The target is a restriction system Mrr-like N-terminal domain protein from Bacteria candidate phyla.

Target sequence: MQKNSTKIANFSVNDLILFCIHSIVLNSEQCSFERLVKECFTLFPDTLKFSRYPIWPDSRKLDRPLRALRSEKLIIGDSKNYFILTKTGEEKALEVAKSLRQGKLL

Starting nanobody, numbered straight along the chain: QVQLQESGGGLVQPGGSLRLSCAASGSTSSIYQMGWYRQVPGKERELVATILWSGSTNFADSARGRFTISRGNAKNTVYLQMNNLKPEDTAVYYCWSKSYSSPGEKTWGQGTQVTVSS

Co-folded model of the target and the binder:
């Protein structure tokens, strides 16, 4: 059974991407756009896969979610540099992480 | 700007414990991450532990299960409790912080020596 594929429908793409940013920064890494693509594709491949080439990530699928997360003031930064969680973003990301753990998706 | 001062390092026998402290001063209200790195001479600094503003924590594999990281009540002090110390834990331990006033950049303490010798 593929990891996380059957339960992802209970979470918005925005929530899953926020969780990925949280995972990266918690590991003391800089959350560049490329690093985020790798994390999101590793943990939640259905959110980024190309329909014809599912082993490859379609990084453009992050554009609208990242814009939404910035608009909601959950993250700051941009794709040319790196992303950082705001304090509100950390609180939301922690809620998502707890929900993922309770659903046994982690 | 933020200043960090570490304390609590020293000499300990294998299997022993030490508690490191890192006190932050200055513009501490904008700190959103703190943690510990360590450096063995001739090697690059490596992550030991991270604590986020929310209280979320993470550890390097070498520290997991033996070390804990916590924050004091005022959130200006971070502690690293190191248990079951091994000779390979010998290093200079550096506290670091990140602040919204200089986003993405770490501020470092001066380091405290931990030596584990049989």
């Amino acid at each position: 059974m593929q990891k996380n594929s059957t339960k992802i429908a209970n979470f918005s793409v925005n929530d899953l991407i926020l969780f990925c940013i949280h995972s990266i920064v918690l590991n003391s890494e800089q959350c560049s756009f490329e690093r985020l693509v790798k994390e999101c594709f590793t943990l939640f491949p259905d959110t980024l896969k190309f329909s014809r080439y599912p082993i490859w990530p379609d990084s453009r699928k992050l554009d609208r979610p990242l814009r939404a997360l910035r608009s909601e003031k959950l993250i700051i930064g941009d794709s040319k540099n790196y992303f950082i969680l705001t304090k509100t973003g950390e609180e939301k990301a922690l809620e998502v992480a707890k929900s993922l753990r309770q659903g046994k998706l982690l | 700007q933020v200043q960090l001062q570490e304390s609590g390092g020293g000499l300990v026998q294998p299997g022993g414990s030490l508690r490191l402290s890192c006190a932050a001063s200055g513009s501490t209200s904008s700190i959103y991450q703190m943690g510990w790195y360590r450096q063995v001479p001739g090697k690059e600094r490596e992550l030991v532990a991270t604590i986020l503003w929310s209280g979320s924590t993470n550890f390097a594999d070498s520290a997991r299960g033996r070390f804990t990281i916590s924050r004091g009540n005022a959130k200006n002090t971070v502690y690293l409790q190191m248990n079951n110390l091994k000779p390979e834990d010998t290093a200079v331990y550096y506290c670091w912080s990140k602040s919204y006033s200089s986003p993405g950049e770490k501020t470092w303490g001066q380091g405290t020596q931990v030596t584990v010798s049989s």

Every structure and outcome here is a computed prediction, with no measured affinity behind it.

## Trial 1: W53->I

The nanobody's W53, in CDR2, lies against K87 and E91 on a target helix, and its backbone hydrogen-bonds to E90. If W53->I is introduced, the predicted verdict is a large impairment. The variant has no convincing docked position. Isoleucine probably cannot replace the broad ring that covers those long side chains.

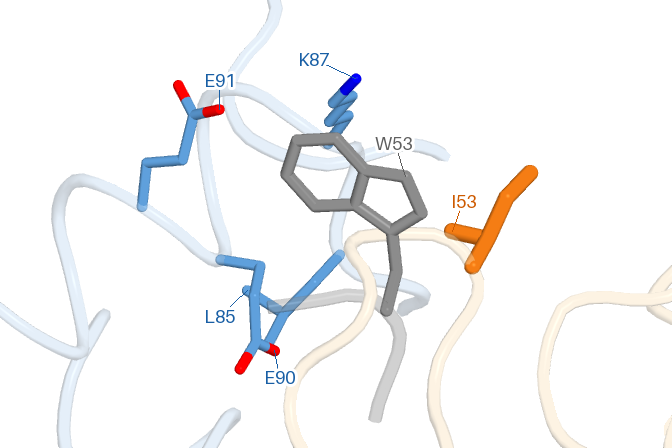
W53->I near the target's K87, E90 and E91, with the old side chain gray, the new one orange and target residues blue. The close-ups each come from a single predicted structure, whose polar contacts are dashed; the description keeps to bonds found in a majority of the models.

## Trial 2: S30->D

S30, in CDR1, makes no lasting contact with the target. When S30->D is introduced, predicted binding improves. The aspartate finds no regular partner either, so contacts do not explain the gain. This design becomes the current lead.

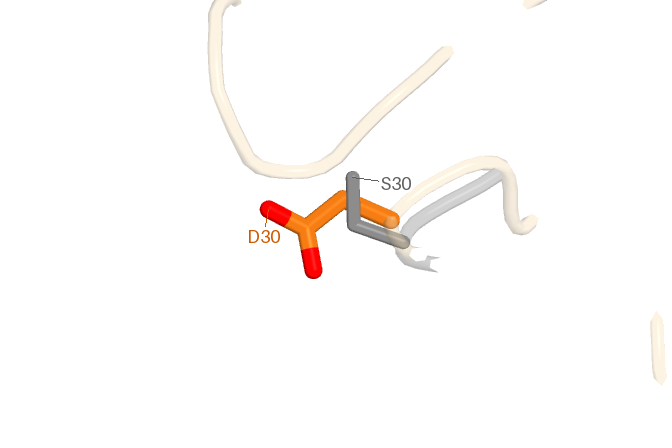
S30->D, with no target residue close enough to draw.

## Trial 3: S54->H

S54, in CDR2, hydrogen-bonds through its backbone to the target's E90. The S54->H variant is predicted to bind far worse than the current lead. No reliable complex emerges, perhaps because a bulky ring crowds the loop where it meets the helix.

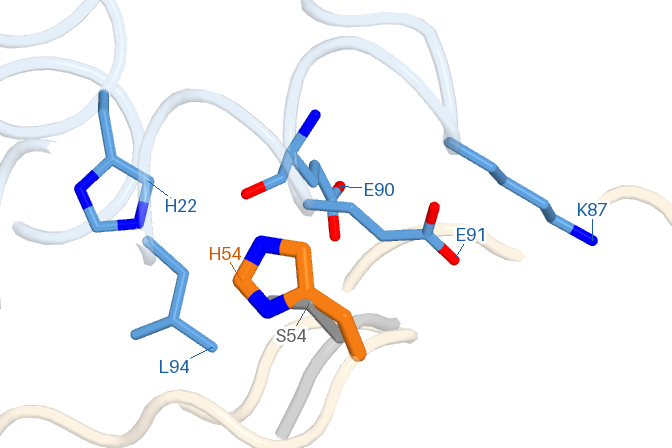
S54->H overlaid on the earlier pose, near the target's H22, E90 and L94.

## Trial 4: L52->H

CDR2's L52 nestles among the target's H22, L26 and E90, bridging two helical stretches. With L52->H, modelled binding drops sharply. The nanobody's placement becomes uncertain, suggesting that a rigid, polar ring fits this gap poorly.

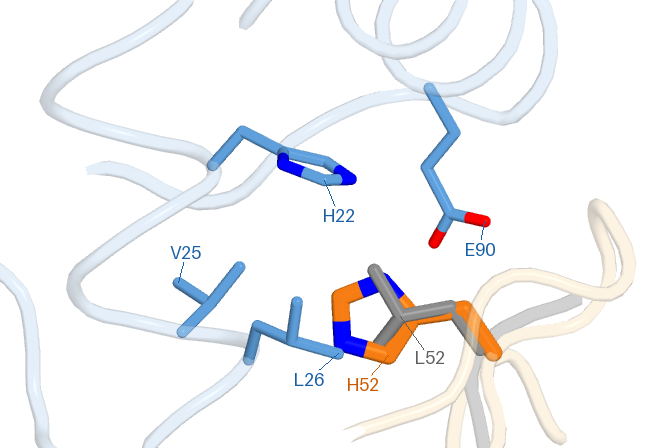
L52->H overlaid on the earlier pose, near the target's H22, L26 and E90.

## Trial 5: W53->I

In the current lead, which carries D30, W53 still touches the target's K87, E90 and E91. If W53->I is made here, the forecast is again a large impairment. The docking is unconvincing, so D30 apparently cannot make up for the missing ring.

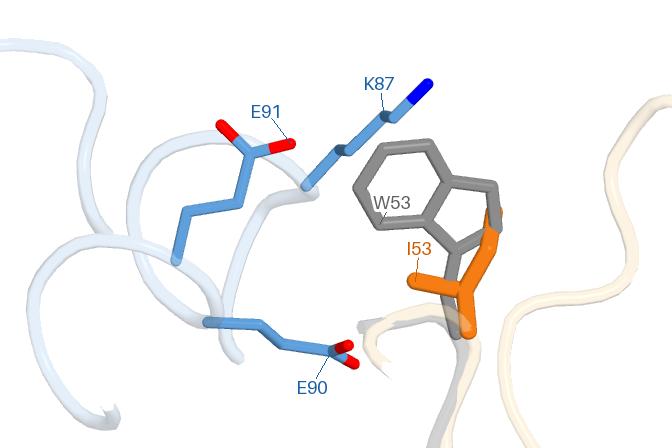
W53->I beside the target's K87, E90 and E91.

## Trial 6: L52->R

This swap puts a long, positive side chain where leucine meets the target's H22, L26 and E90. When L52->R enters the current lead, predicted binding is essentially unchanged.

The arginine lies along the target's V25, L26 and E90 and forms a salt bridge with E90. The nanobody's W53 gains a hydrogen bond to E90, but the backbone bonds from W53 and S54 to that residue disappear, as does the bond from S56 to the target's H22. Gains and losses seem to cancel, and leucine stays.

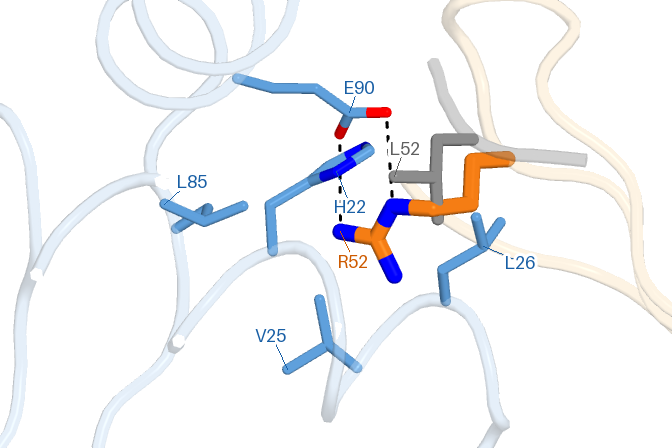
L52->R among the target's V25, L26 and E90.

## Trial 7: Y32->I

Y32, in CDR1, rests against I84 in a target loop. The Y32->I variant is predicted to bind worse.

Isoleucine only grazes the target's I84, L85, K87 and E90. The nanobody's Q33 and Y100 lose hydrogen bonds to the backbone of V25 and L85, respectively. In CDR3, P103 now leans on the target's Y82 and I84, while G104 takes over its backbone bond to Y82. Tyrosine's shape may help hold the neighboring loops in place.

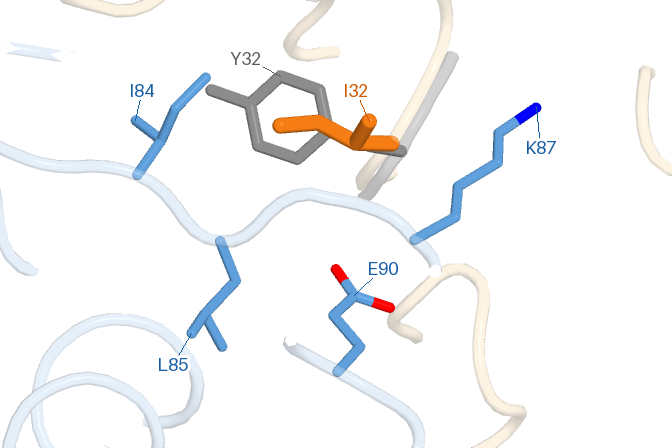
Y32->I near the target's I84, L85, K87 and E90.

## Trial 8: Y32->W

Here a larger aromatic replaces the tyrosine touching the target's I84. With Y32->W, modelled binding drops.

Tryptophan reaches both V25 and I84 on the target. Yet the nanobody's P103 again settles against I84 and cedes its Y82 bond to G104. A smaller and a larger residue both rearrange CDR3's contacts, which suggests that fit matters more here than added surface.

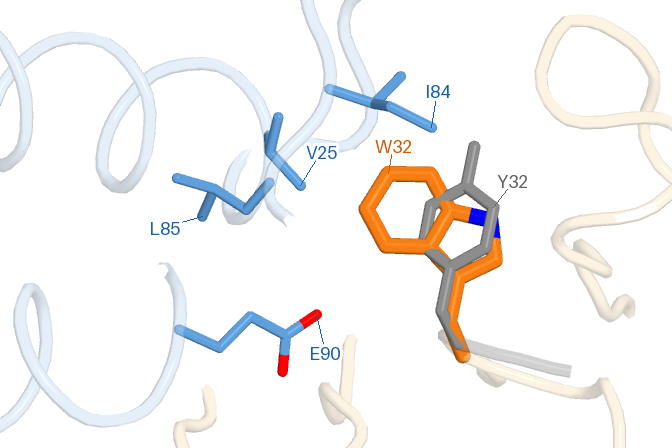
Y32->W beside the target's V25 and I84.

## Trial 9: L52->K

Lysine offers another positive charge in place of the leucine bridging the target's H22, L26 and E90. If L52->K is introduced, the computed verdict is a large impairment. No dependable binding position appears. Charge alone evidently falls short, and arginine's flat tip may pack and bond in ways that lysine's cannot.

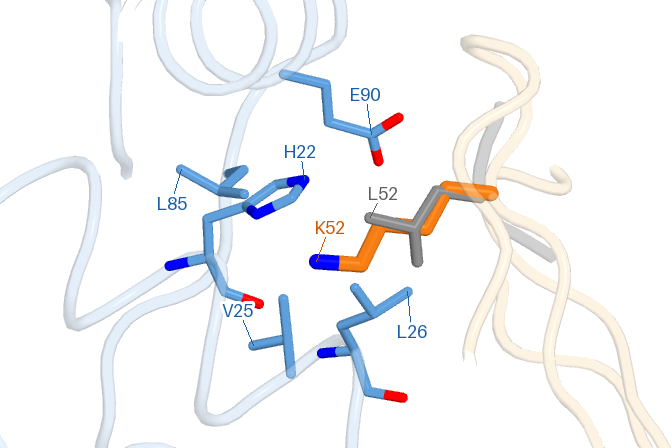
L52->K overlaid on the earlier pose, near the target's H22, L26 and E90.

## Trial 10: T50->S

T50, in CDR2, only brushes the target's V25, L26 and S28. When T50->S trims away its methyl group, predicted binding is greatly weakened. The complex can no longer be placed with confidence. Such light contacts hardly explain so large a loss, though the methyl may fill space that supports the interface.

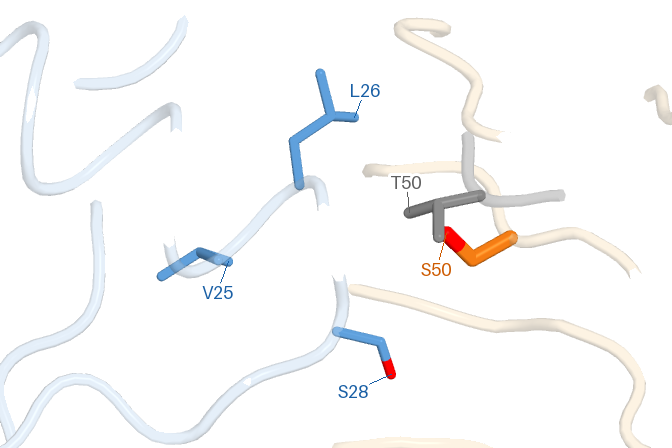
T50->S near the target's V25, L26 and S28.

## Trial 11: K98->Y

K98, in CDR3, makes glancing contact with the target's E29. The K98->Y variant is predicted to bind about as well as the current lead. Tyrosine finds no consistent partner, and the nanobody's S56 loses its bond to the target's H22. Neither lost contact seems important, and the swap is not kept.

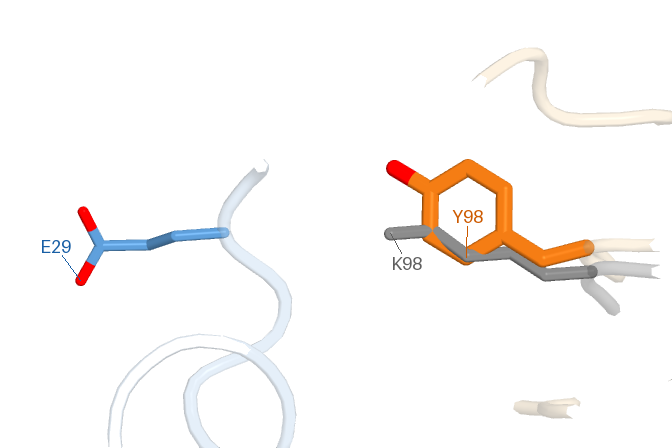
K98->Y near the target's E29.

## Trial 12: Y100->T

CDR3's Y100 lies against the target's I84 and K87 and hydrogen-bonds to the backbone of L85 and K87. With Y100->T, modelled binding plunges. The variant has no well-defined pose. Threonine keeps a hydroxyl but probably lacks the reach and ring surface to anchor this loop.

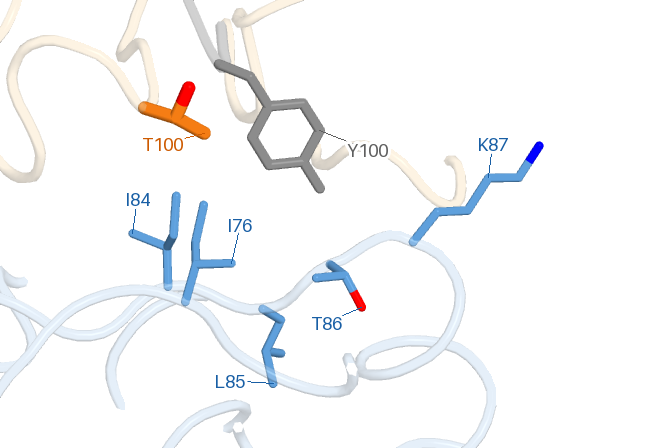
Y100->T beside the target's I84, L85, T86 and K87.

## Trial 13: T50->I

Isoleucine is branched like threonine, which skims the target's V25, L26 and S28, but it is larger and nonpolar. If T50->I is introduced, the predicted verdict is improvement.

I50 sits firmly against the target's L26 and S28. Filling this space with hydrocarbon apparently outweighs a lost hydrogen bond from the nanobody's Q33 to the backbone of V25. The design with D30 and I50 becomes the current lead.

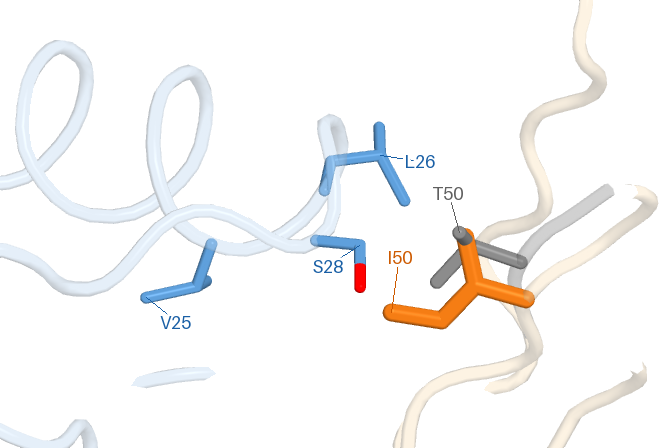
T50->I beside the target's V25, L26 and S28.

## Trial 14: W53->I

With I50 in place, W53 covers the target's K87 and keeps its backbone bond to E90. When W53->I enters this design, predicted binding is greatly weakened. Once more there is no credible docking, so closer packing at position 50 does not seem to make the ring dispensable.

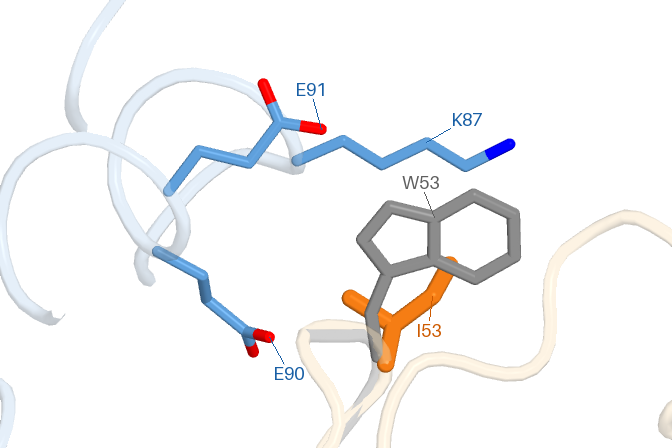
W53->I near the target's K87, E90 and E91.

## Trial 15: K98->L

In the current lead, K98 has no regular contact with the target. The K98->L variant is predicted to bind about as well. Leucine also stays clear of the target, consistent with a tolerant, peripheral position. Lysine remains.

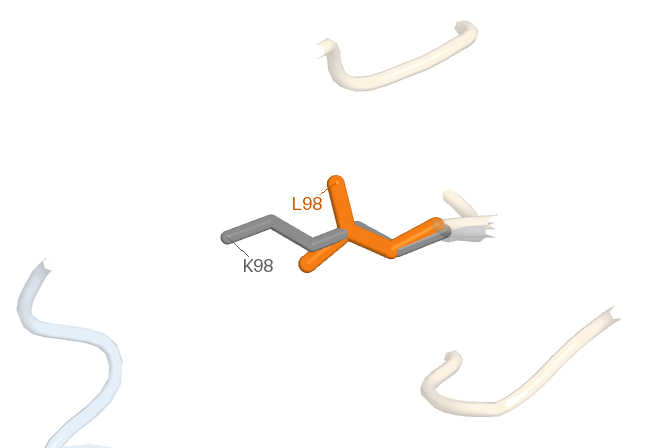
K98->L, with no target residue within drawing range.

## Trial 16: E105->G

E105, in CDR3, has no persistent partner on the target. With E105->G, modelled binding drops. Glycine makes no lasting contact either, but nearby P103 loses its backbone bond to the target's Y82. Glycine's flexibility may loosen the loop that presents this bond.

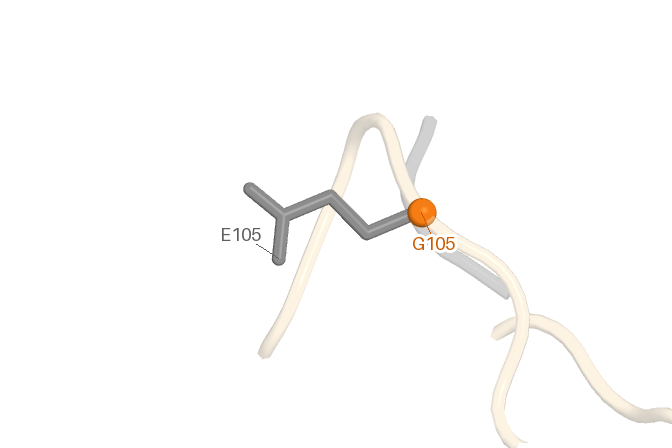
E105->G, with no target residue near enough to show.

## Trial 17: L52->E

L52 now touches the target's L26 and E90. If L52->E is introduced, the predicted result is a large impairment. The nanobody finds no trustworthy position. A negative charge would likely repel E90 and make a poor neighbor for nonpolar L26.

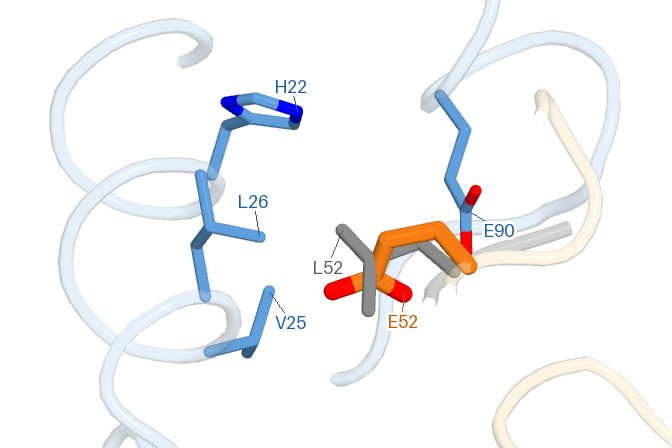
L52->E overlaid on the earlier pose, near the target's L26 and E90.

## Trial 18: I50->F

I50 sits against the target's L26 and S28. When I50->F is introduced, predicted binding is weakened.

Phenylalanine touches the same pair, but its neighbors lose contacts. The nanobody's L47 parts from the target's S28, and N58 loses both its packing against L26 and its hydrogen bond to N27. The ring is probably too large for a space that isoleucine fills well.

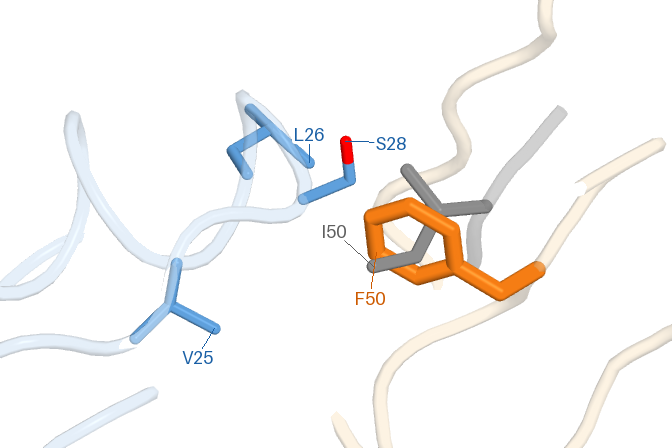
I50->F beside the target's V25, L26 and S28.

## What this target wants

The best design carries S30->D and T50->I. It is predicted to bind far better than the starting nanobody, with moderate confidence in the modelled interface.

Final sequence: QVQLQESGGGLVQPGGSLRLSCAASGSTSDIYQMGWYRQVPGKERELVAIILWSGSTNFADSARGRFTISRGNAKNTVYLQMNNLKPEDTAVYYCWSKSYSSPGEKTWGQGTQVTVSS

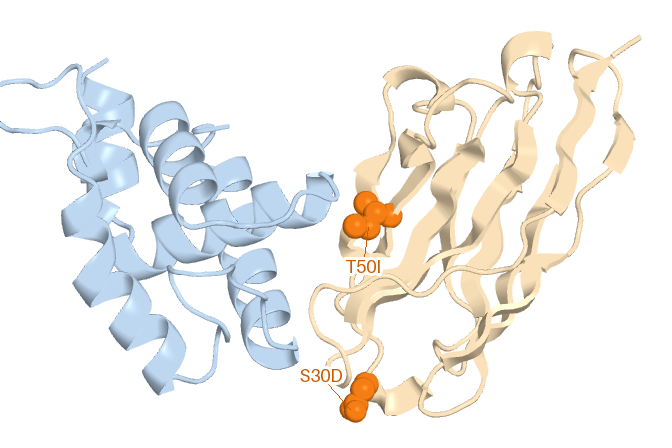
The final complex, with the target pale blue, the nanobody pale orange and the changed side chains as orange spheres.

Around the target's L26 and S28, the predictions favor medium-sized nonpolar side chains. Isoleucine suits nanobody position 50, where serine appears too small and phenylalanine too large. Leucine suits position 52, between the target's L26 and E90. Arginine is tolerated there, but histidine, lysine and glutamate are best avoided. The nanobody's Y37, L47, S56 and N58 complete this patch, though none was varied.

Along the target's I84 to E90, the predictions favor keeping the nanobody's aromatics: Y32 against I84, W53 over K87, and Y100 bonded to the target's backbone. They also favor the small serine at position 54, beside the target's E90.

Away from direct contact, aspartate is preferred to serine at nanobody position 30 for reasons the contacts leave open, and position 98 accepts varied side chains. Glycine at 105 is disfavored, plausibly because CDR3 must hold its shape to keep P103 bonded to the target's Y82.